# Designing a minibinder against ribonuclease VapC

The surface that this binder covered on ribonuclease VapC, from the Microgenomates group, was largely helical, with aromatic and aliphatic side chains set among charged ones and a stretch of strand at one edge. The binder, 63 residues long, met it with its first and third helices.

Target sequence: MKTYLIDTDVFIDFFKKRNQAVQLIEHLSTLGDFFVSVITVAELRSGWTGKEGVIYLPKLYDIAQVIPVTKEIAESAGEYRQRYAQQGKRLPTIDLLIAATAILRSCSLVTRNIKHYPMPELDLYREIY

Starting binder: MASRSELRSSRSFRRDKRRAIIKVIRLVAEFGDGDISFREAFEELSGNPDLMRAFLELLRDEQ

Predicted starting complex, target first:
């Protein structure tokens, strides 16, 4: 049974009822369990009105288990930031926190922004739309 | 106080609930695209008032 960390962009498309995201999420739900970062919860909420939040947050929590940003996740993200800065790459801290979450929790990361995630330790789900 | 049987039932309930929510969102998407009629969506949700309420709630939000 696989575990998937679903990124913000995929959940945006899913809750907007975009056909490809709905099909992807339904397919993955036959393969394993879903997780969502608390960072993604904040990003989704920022795009919703208060009324939309009342409707969509409970459904998100029924679909996926929320992973907090732990001390270990934060430290790992900082280490990746330093590693890639030494290579001349300035990756956004938010993306590094998502990557560290997926790596430390052994999740396959489901995102359309694959170019933001160069680290070989990260299992990226490749059959994205 | 969760026994082994209660833990298995809780896991099954969570997966059933996830499946139900995904199904409702799929039906809203299909209805909005014109791929199914309201009657067809209703038949898929028949016998489950919680799913019907969720469907109608999500359909109203799209308007």
């Amino acid at each position: 049974m696989k575990t998937y960390l679903i990124d913000t962009d995929v959940f945006i498309d899913f809750f907007k009822k975009r056909n490809q995201a709905v099909q992807l999420i339904e397919h993955l739900s036959t393969l394993g369990d879903f997780f969502v970062s608390v960072i993604t919860v904040a990003e989704l909420r920022s795009g919703w009105t208060g009324k939309e939040g009342v409707i969509y947050l409970p459904k998100l929590y029924d679909i996926a288990q929320v992973i907090p940003v732990t001390k270990e996740i934060a430290e790992s993200a900082g280490e990746y930031r330093q590693r890639y800065a030494q290579q001349g790459k300035r990756l956004p801290t938010i993306d590094l926190l998502i990557a560290a979450t997926a790596i430390l929790r052994s999740c396959s990361l489901v995102t359309r922004n694959i170019k933001h995630y160069p680290m070989p330790e990260l299992d990226l789900y490749r059959e994205i739309y | 106080m969760a026994s082994r049987s209660e833990l298995r039932s809780s896991r099954s309930f969570r997966r059933d609930k996830r499946r139900a929510i995904i199904k409702v969102i799929r039906l809203v998407a299909e209805f909005g695209d014109g791929d199914i009629s309201f009657r067809e969506a209703f038949e898929e949700l028949s016998g489950n008032p919680d799913l019907m309420r969720a469907f109608l709630e999500l359909l109203r939000d799209e308007q």

All structures and binding outcomes here were computed, and none was measured. Each candidate carried one or two substitutions and was compared with the template, the best design up to that point.

## Around the target's aromatic residues

D61N, in binder helix 3, left predicted binding about the same and was not kept. The aspartate had lain against target I55 and Y56 and hydrogen-bonded to Y56, but sat close to the like charge of target E52. Asparagine removed that charge and kept only the I55 contact, so gain and loss may have cancelled.

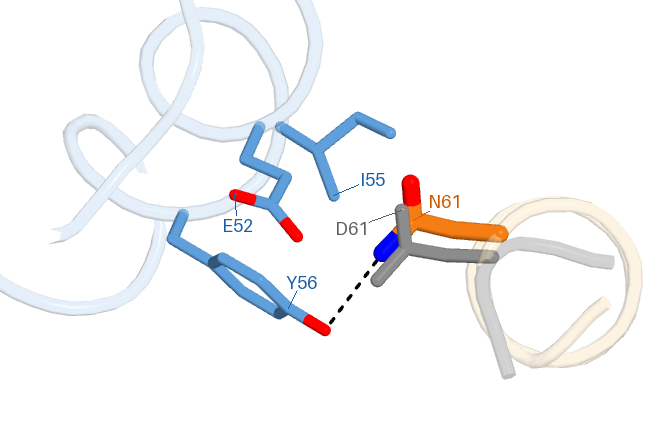
Binder D61N near target E52, I55 and Y56, with the old side chain gray, the new one orange and target residues blue. The close-ups each come from a single predicted structure, whose polar contacts are dashed; the text counts only contacts that most of the models share.

I25F/A29S, in helix 1, was computed to be favorable and became the template. Isoleucine had touched target F14 and F15; the larger phenylalanine also reached target K17, Y56 and K59. Serine kept alanine's contact with target K17 and added a hydrogen bond to its backbone. Elsewhere, binder D61 gained a salt bridge to that lysine. Either substitution, or both, could have supplied the benefit.

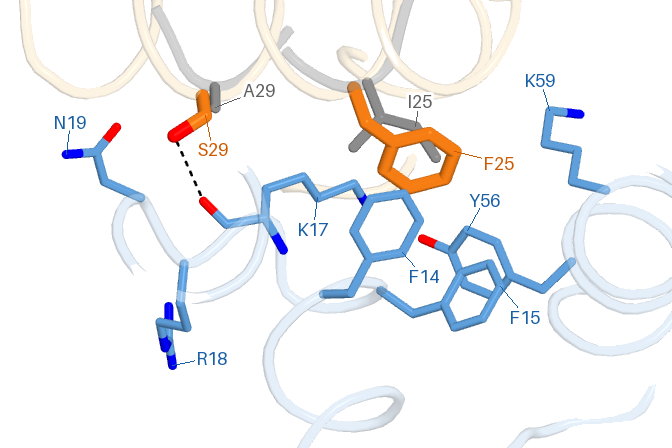
Binder I25F/A29S with target F14, F15, K17, Y56 and K59.

With D61V, predicted binding was stronger, and valine was carried forward. It gave up aspartate's salt bridge to target K17 and hydrogen bond to Y56, and rested on target I55 and Y56. Since asparagine had also removed the charge near target E52 without benefit, nonpolar packing probably mattered here.

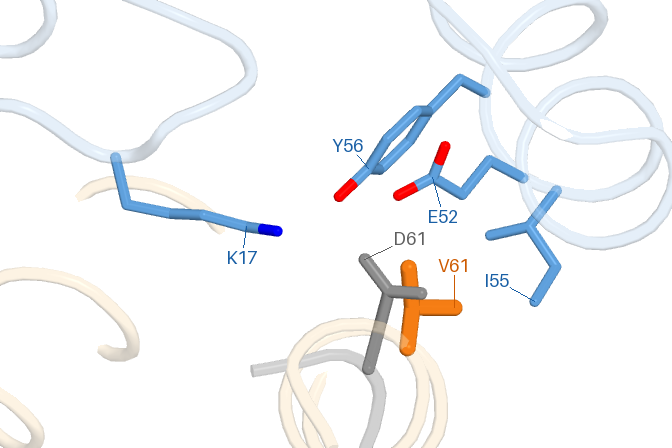
Binder D61V with target K17, E52, I55 and Y56.

F25Q had a strongly negative predicted effect and was dropped. No reliable bound arrangement emerged, so glutamine's contacts were unknown. A polar amide was presumably a poor replacement for a ring nestled against target F14, F15, K17 and K59.

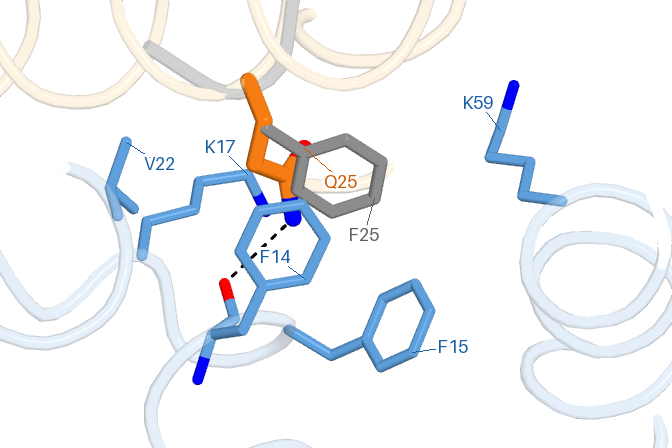
Binder F25Q with target F14, F15, K17 and K59.

## Along binder helix 1

K17N/S29L underperformed badly in silico and was discarded. Binder K17 had formed a salt bridge with target D62, which the shorter, neutral asparagine only grazed. Leucine at binder position 29 lost the hydrogen bond to the target K17 backbone and lay against target N19 and V22 instead. Either lost polar contact could have been responsible.

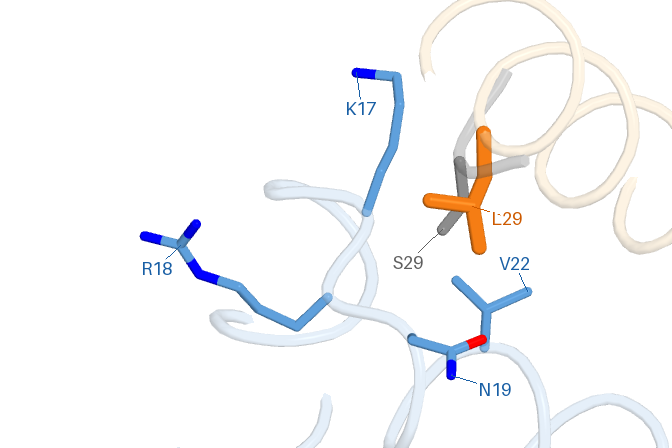
Binder S29L with target K17, R18, N19 and V22.

R14K/K17R made no appreciable difference to predicted binding, and the template stood. Binder position 14 merely brushed the target, at Q65 before and D62 afterward. Arginine at binder position 17 preserved the packing and salt bridge with target D62, suggesting that either long, positive side chain could serve.

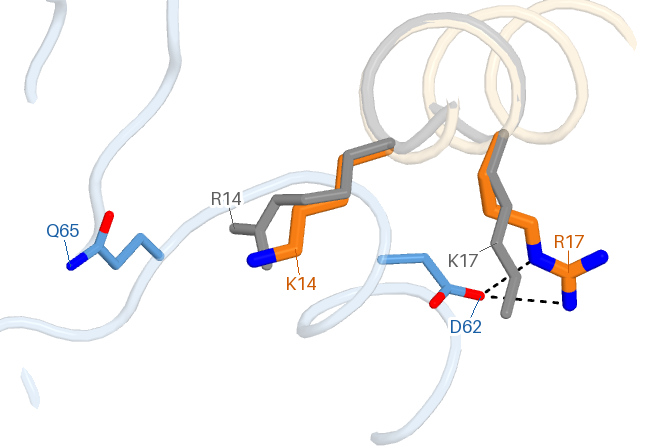
Binder R14K/K17R with target D62 and Q65.

F31I was neutral in silico and was not adopted. Neither side chain made a lasting contact with the target, which probably explained the indifference.

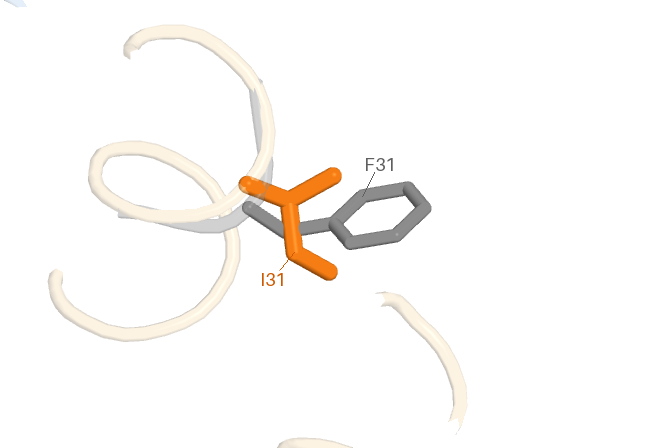
Binder F31I, with no target residue near enough to draw.

R18D was predicted to destabilize the complex severely and was rejected. Binder R18 had hydrogen-bonded to the backbone of target S29 and G32 and leaned on target S29, F34 and I63. The aspartate variant could not be placed confidently on the target. Besides being too short for those hydrogen bonds, aspartate may have been repelled by nearby target D33 and D62.

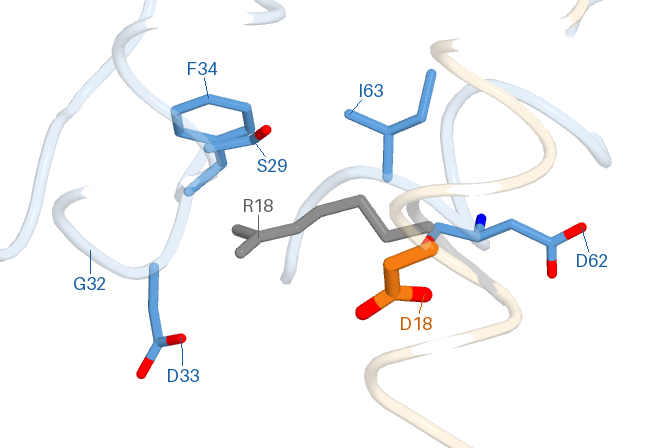
Binder R18D with target S29, G32, D33, F34, D62 and I63.

## Salt bridges and the aromatic patch

Predicted binding was weaker with E57K, in helix 3, so glutamate stayed. It had formed a salt bridge with target K59, whereas lysine rested on target I55. Trading an attractive charge pair for like charges was the likely cost.

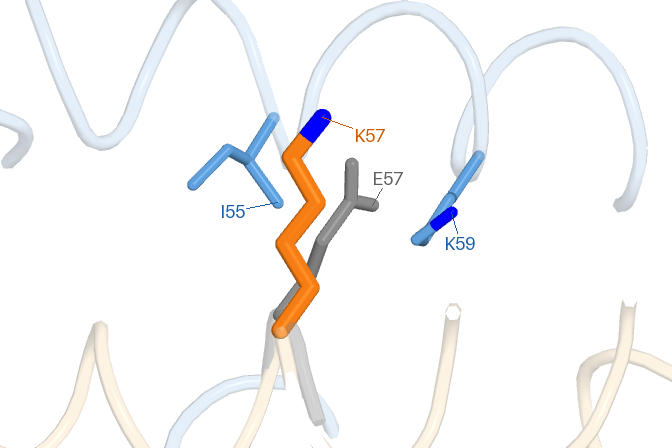
Binder E57K with target I55 and K59.

F25W was computed to be highly unfavorable and was set aside. Phenylalanine's contacts with target F14, F15, K17 and K59 gave way to a complex too uncertain to interpret. Tryptophan may have been too bulky; together with the glutamine result, this suggested a site selective for both size and nonpolar character.

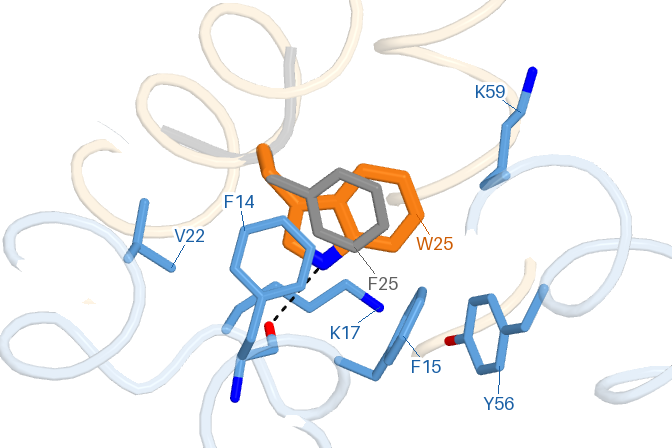
Binder F25W with target F14, F15, K17, Y56 and K59.

For R26Y, the predicted effect was sharply negative, and the template was unchanged. Binder R26 had paired with target E26, a salt bridge that neutral tyrosine could not form. That loss was a plausible cause, though there was no trustworthy bound structure to check it against.

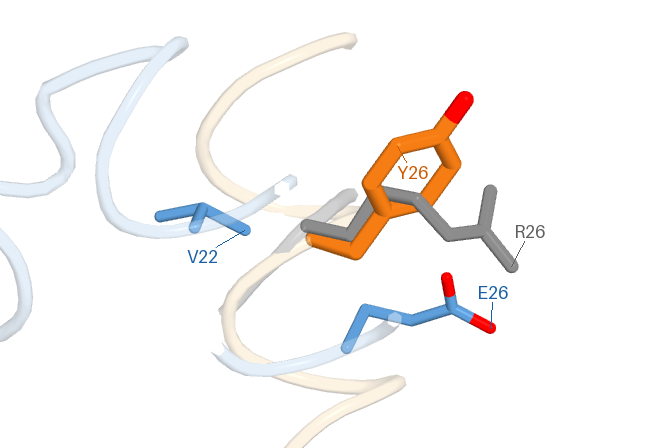
Binder R26Y with target V22 and E26.

E62D outperformed the template in silico and replaced it. At this helix 3 position, both acids lay against target K17 and formed a salt bridge with it, so the contacts did not explain the gain.

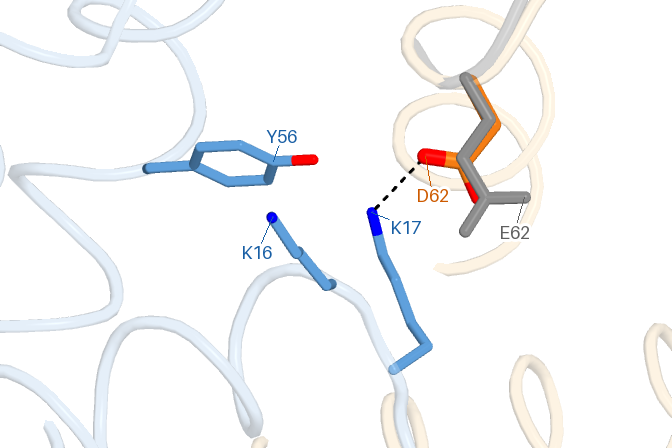
Binder E62D with target K16, K17 and Y56.

## The target's strand edge and neighboring helices

R18K/L58I left predicted binding essentially unchanged and was not retained. Lysine kept arginine's hydrogen bonds and packing and added a salt bridge to target D33. Isoleucine, in helix 3, kept leucine's contacts with target Y56 and K59 but lost target K17. Both substitutions may have been harmless, or they may have offset each other.

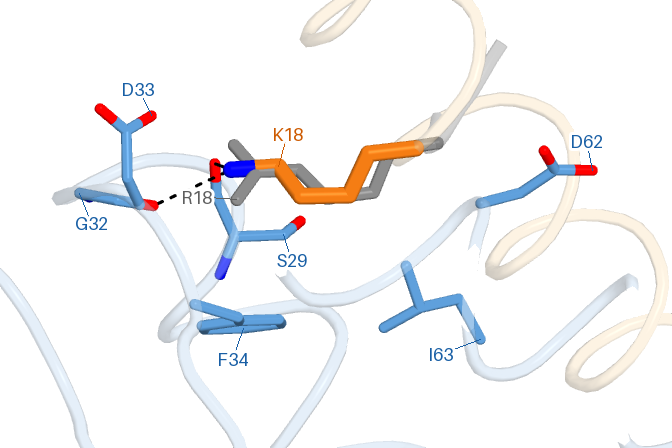
Binder R18K with target S29, G32, D33, F34, D62 and I63.

K17L/L58I was computed to be unfavorable and went no further. Leucine at binder position 17 still touched target D62 but could not form a salt bridge, while I58 contacted target K17 and Y56 and lost K59. Because L58I had been tolerated alongside R18K, the missing charge was the likelier cause, although it was not tested alone.

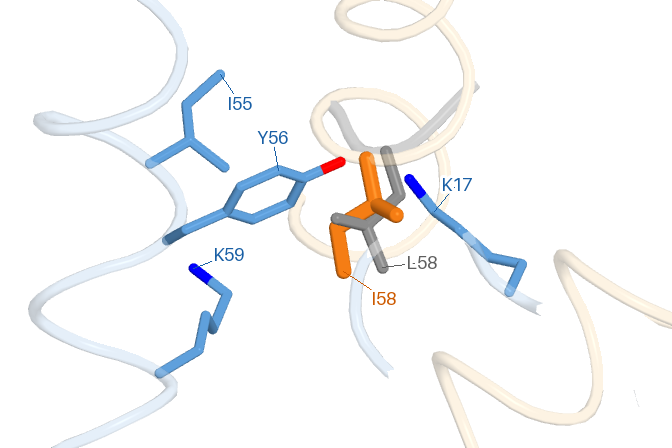
Binder L58I with target K17, I55, Y56 and K59.

R15Y/E57H made predicted binding much weaker and was abandoned. Tyrosine replaced arginine's salt bridge to target D33 with a hydrogen bond and packing on target M1 and D33. Histidine lost the salt bridge to target K59 and settled on I55, as lysine had. Two charge pairs disappeared together, and their shares of the cost could not be separated.

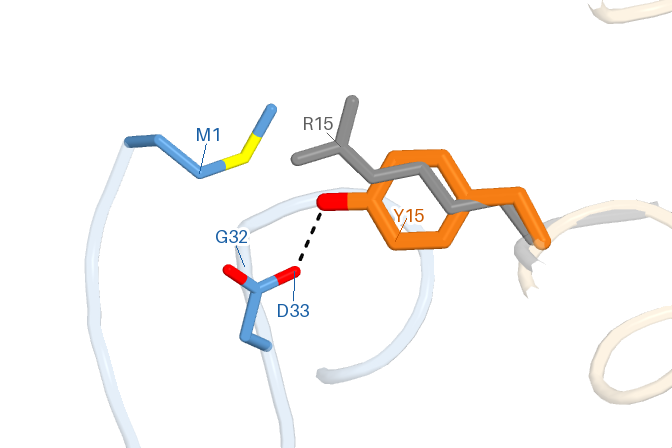
Binder R15Y with target M1, G32 and D33.

R18S/G32K was predicted to stabilize the complex and became the template. Serine gave up arginine's hydrogen bonds to target S29 and G32, but bonded to the backbone of target I63 and stayed against that residue. Binder R19 now touched target S29, and binder I22 reached target F34 and I63. Binder position 32 had no steady target contact before or after. A small, neutral residue at position 18 may have let the helix settle differently, but neither substitution was isolated.

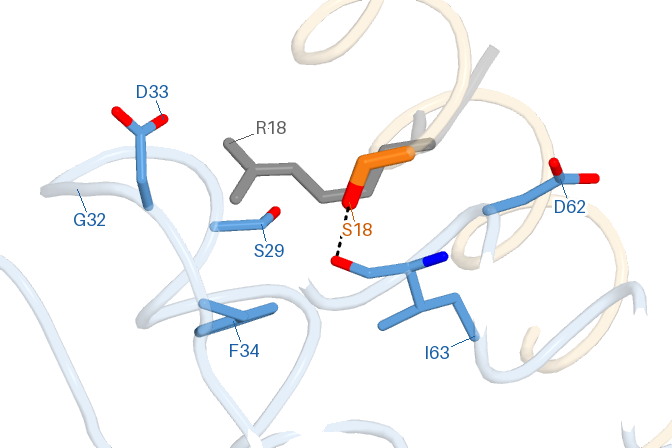
Binder R18S with target S29, G32, D33, F34, D62 and I63.

## The whole interface

The best design carried R18S/I25F/A29S/G32K/D61V/E62D. It far outperformed the starting binder in silico, and its interface was predicted with confidence.

Final binder: MASRSELRSSRSFRRDKSRAIIKVFRLVSEFKDGDISFREAFEELSGNPDLMRAFLELLRVDQ

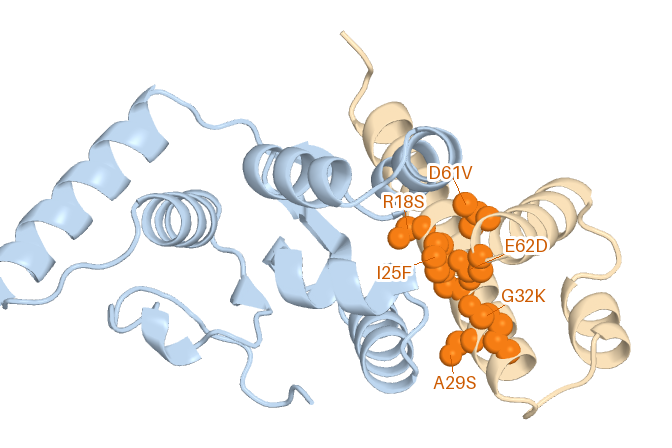
The final complex, with the target pale blue, the binder pale orange and side chains that differ from the start as orange spheres.

The predictions favored a nonpolar center, with binder F25 against target F14 and F15 and binder V61 against target I55 and Y56. Binder I21, I22 and L58 supplied further packing.

Around that center they favored complementary charges: arginine at binder 26 for target E26, glutamate at 57 for target K59, and aspartate over glutamate at 62 for target K17. Paired substitutions also supported lysine or arginine at binder 17 for target D62, arginine at 15 for target D33, and serines at 18 and 29 for hydrogen bonds to the target backbone.

The predictions disfavored glutamine or tryptophan at binder 25, aspartate at 18, tyrosine at 26 and lysine at 57. Pairs that removed the positive charge at binder 15 or 17 also fared poorly in silico.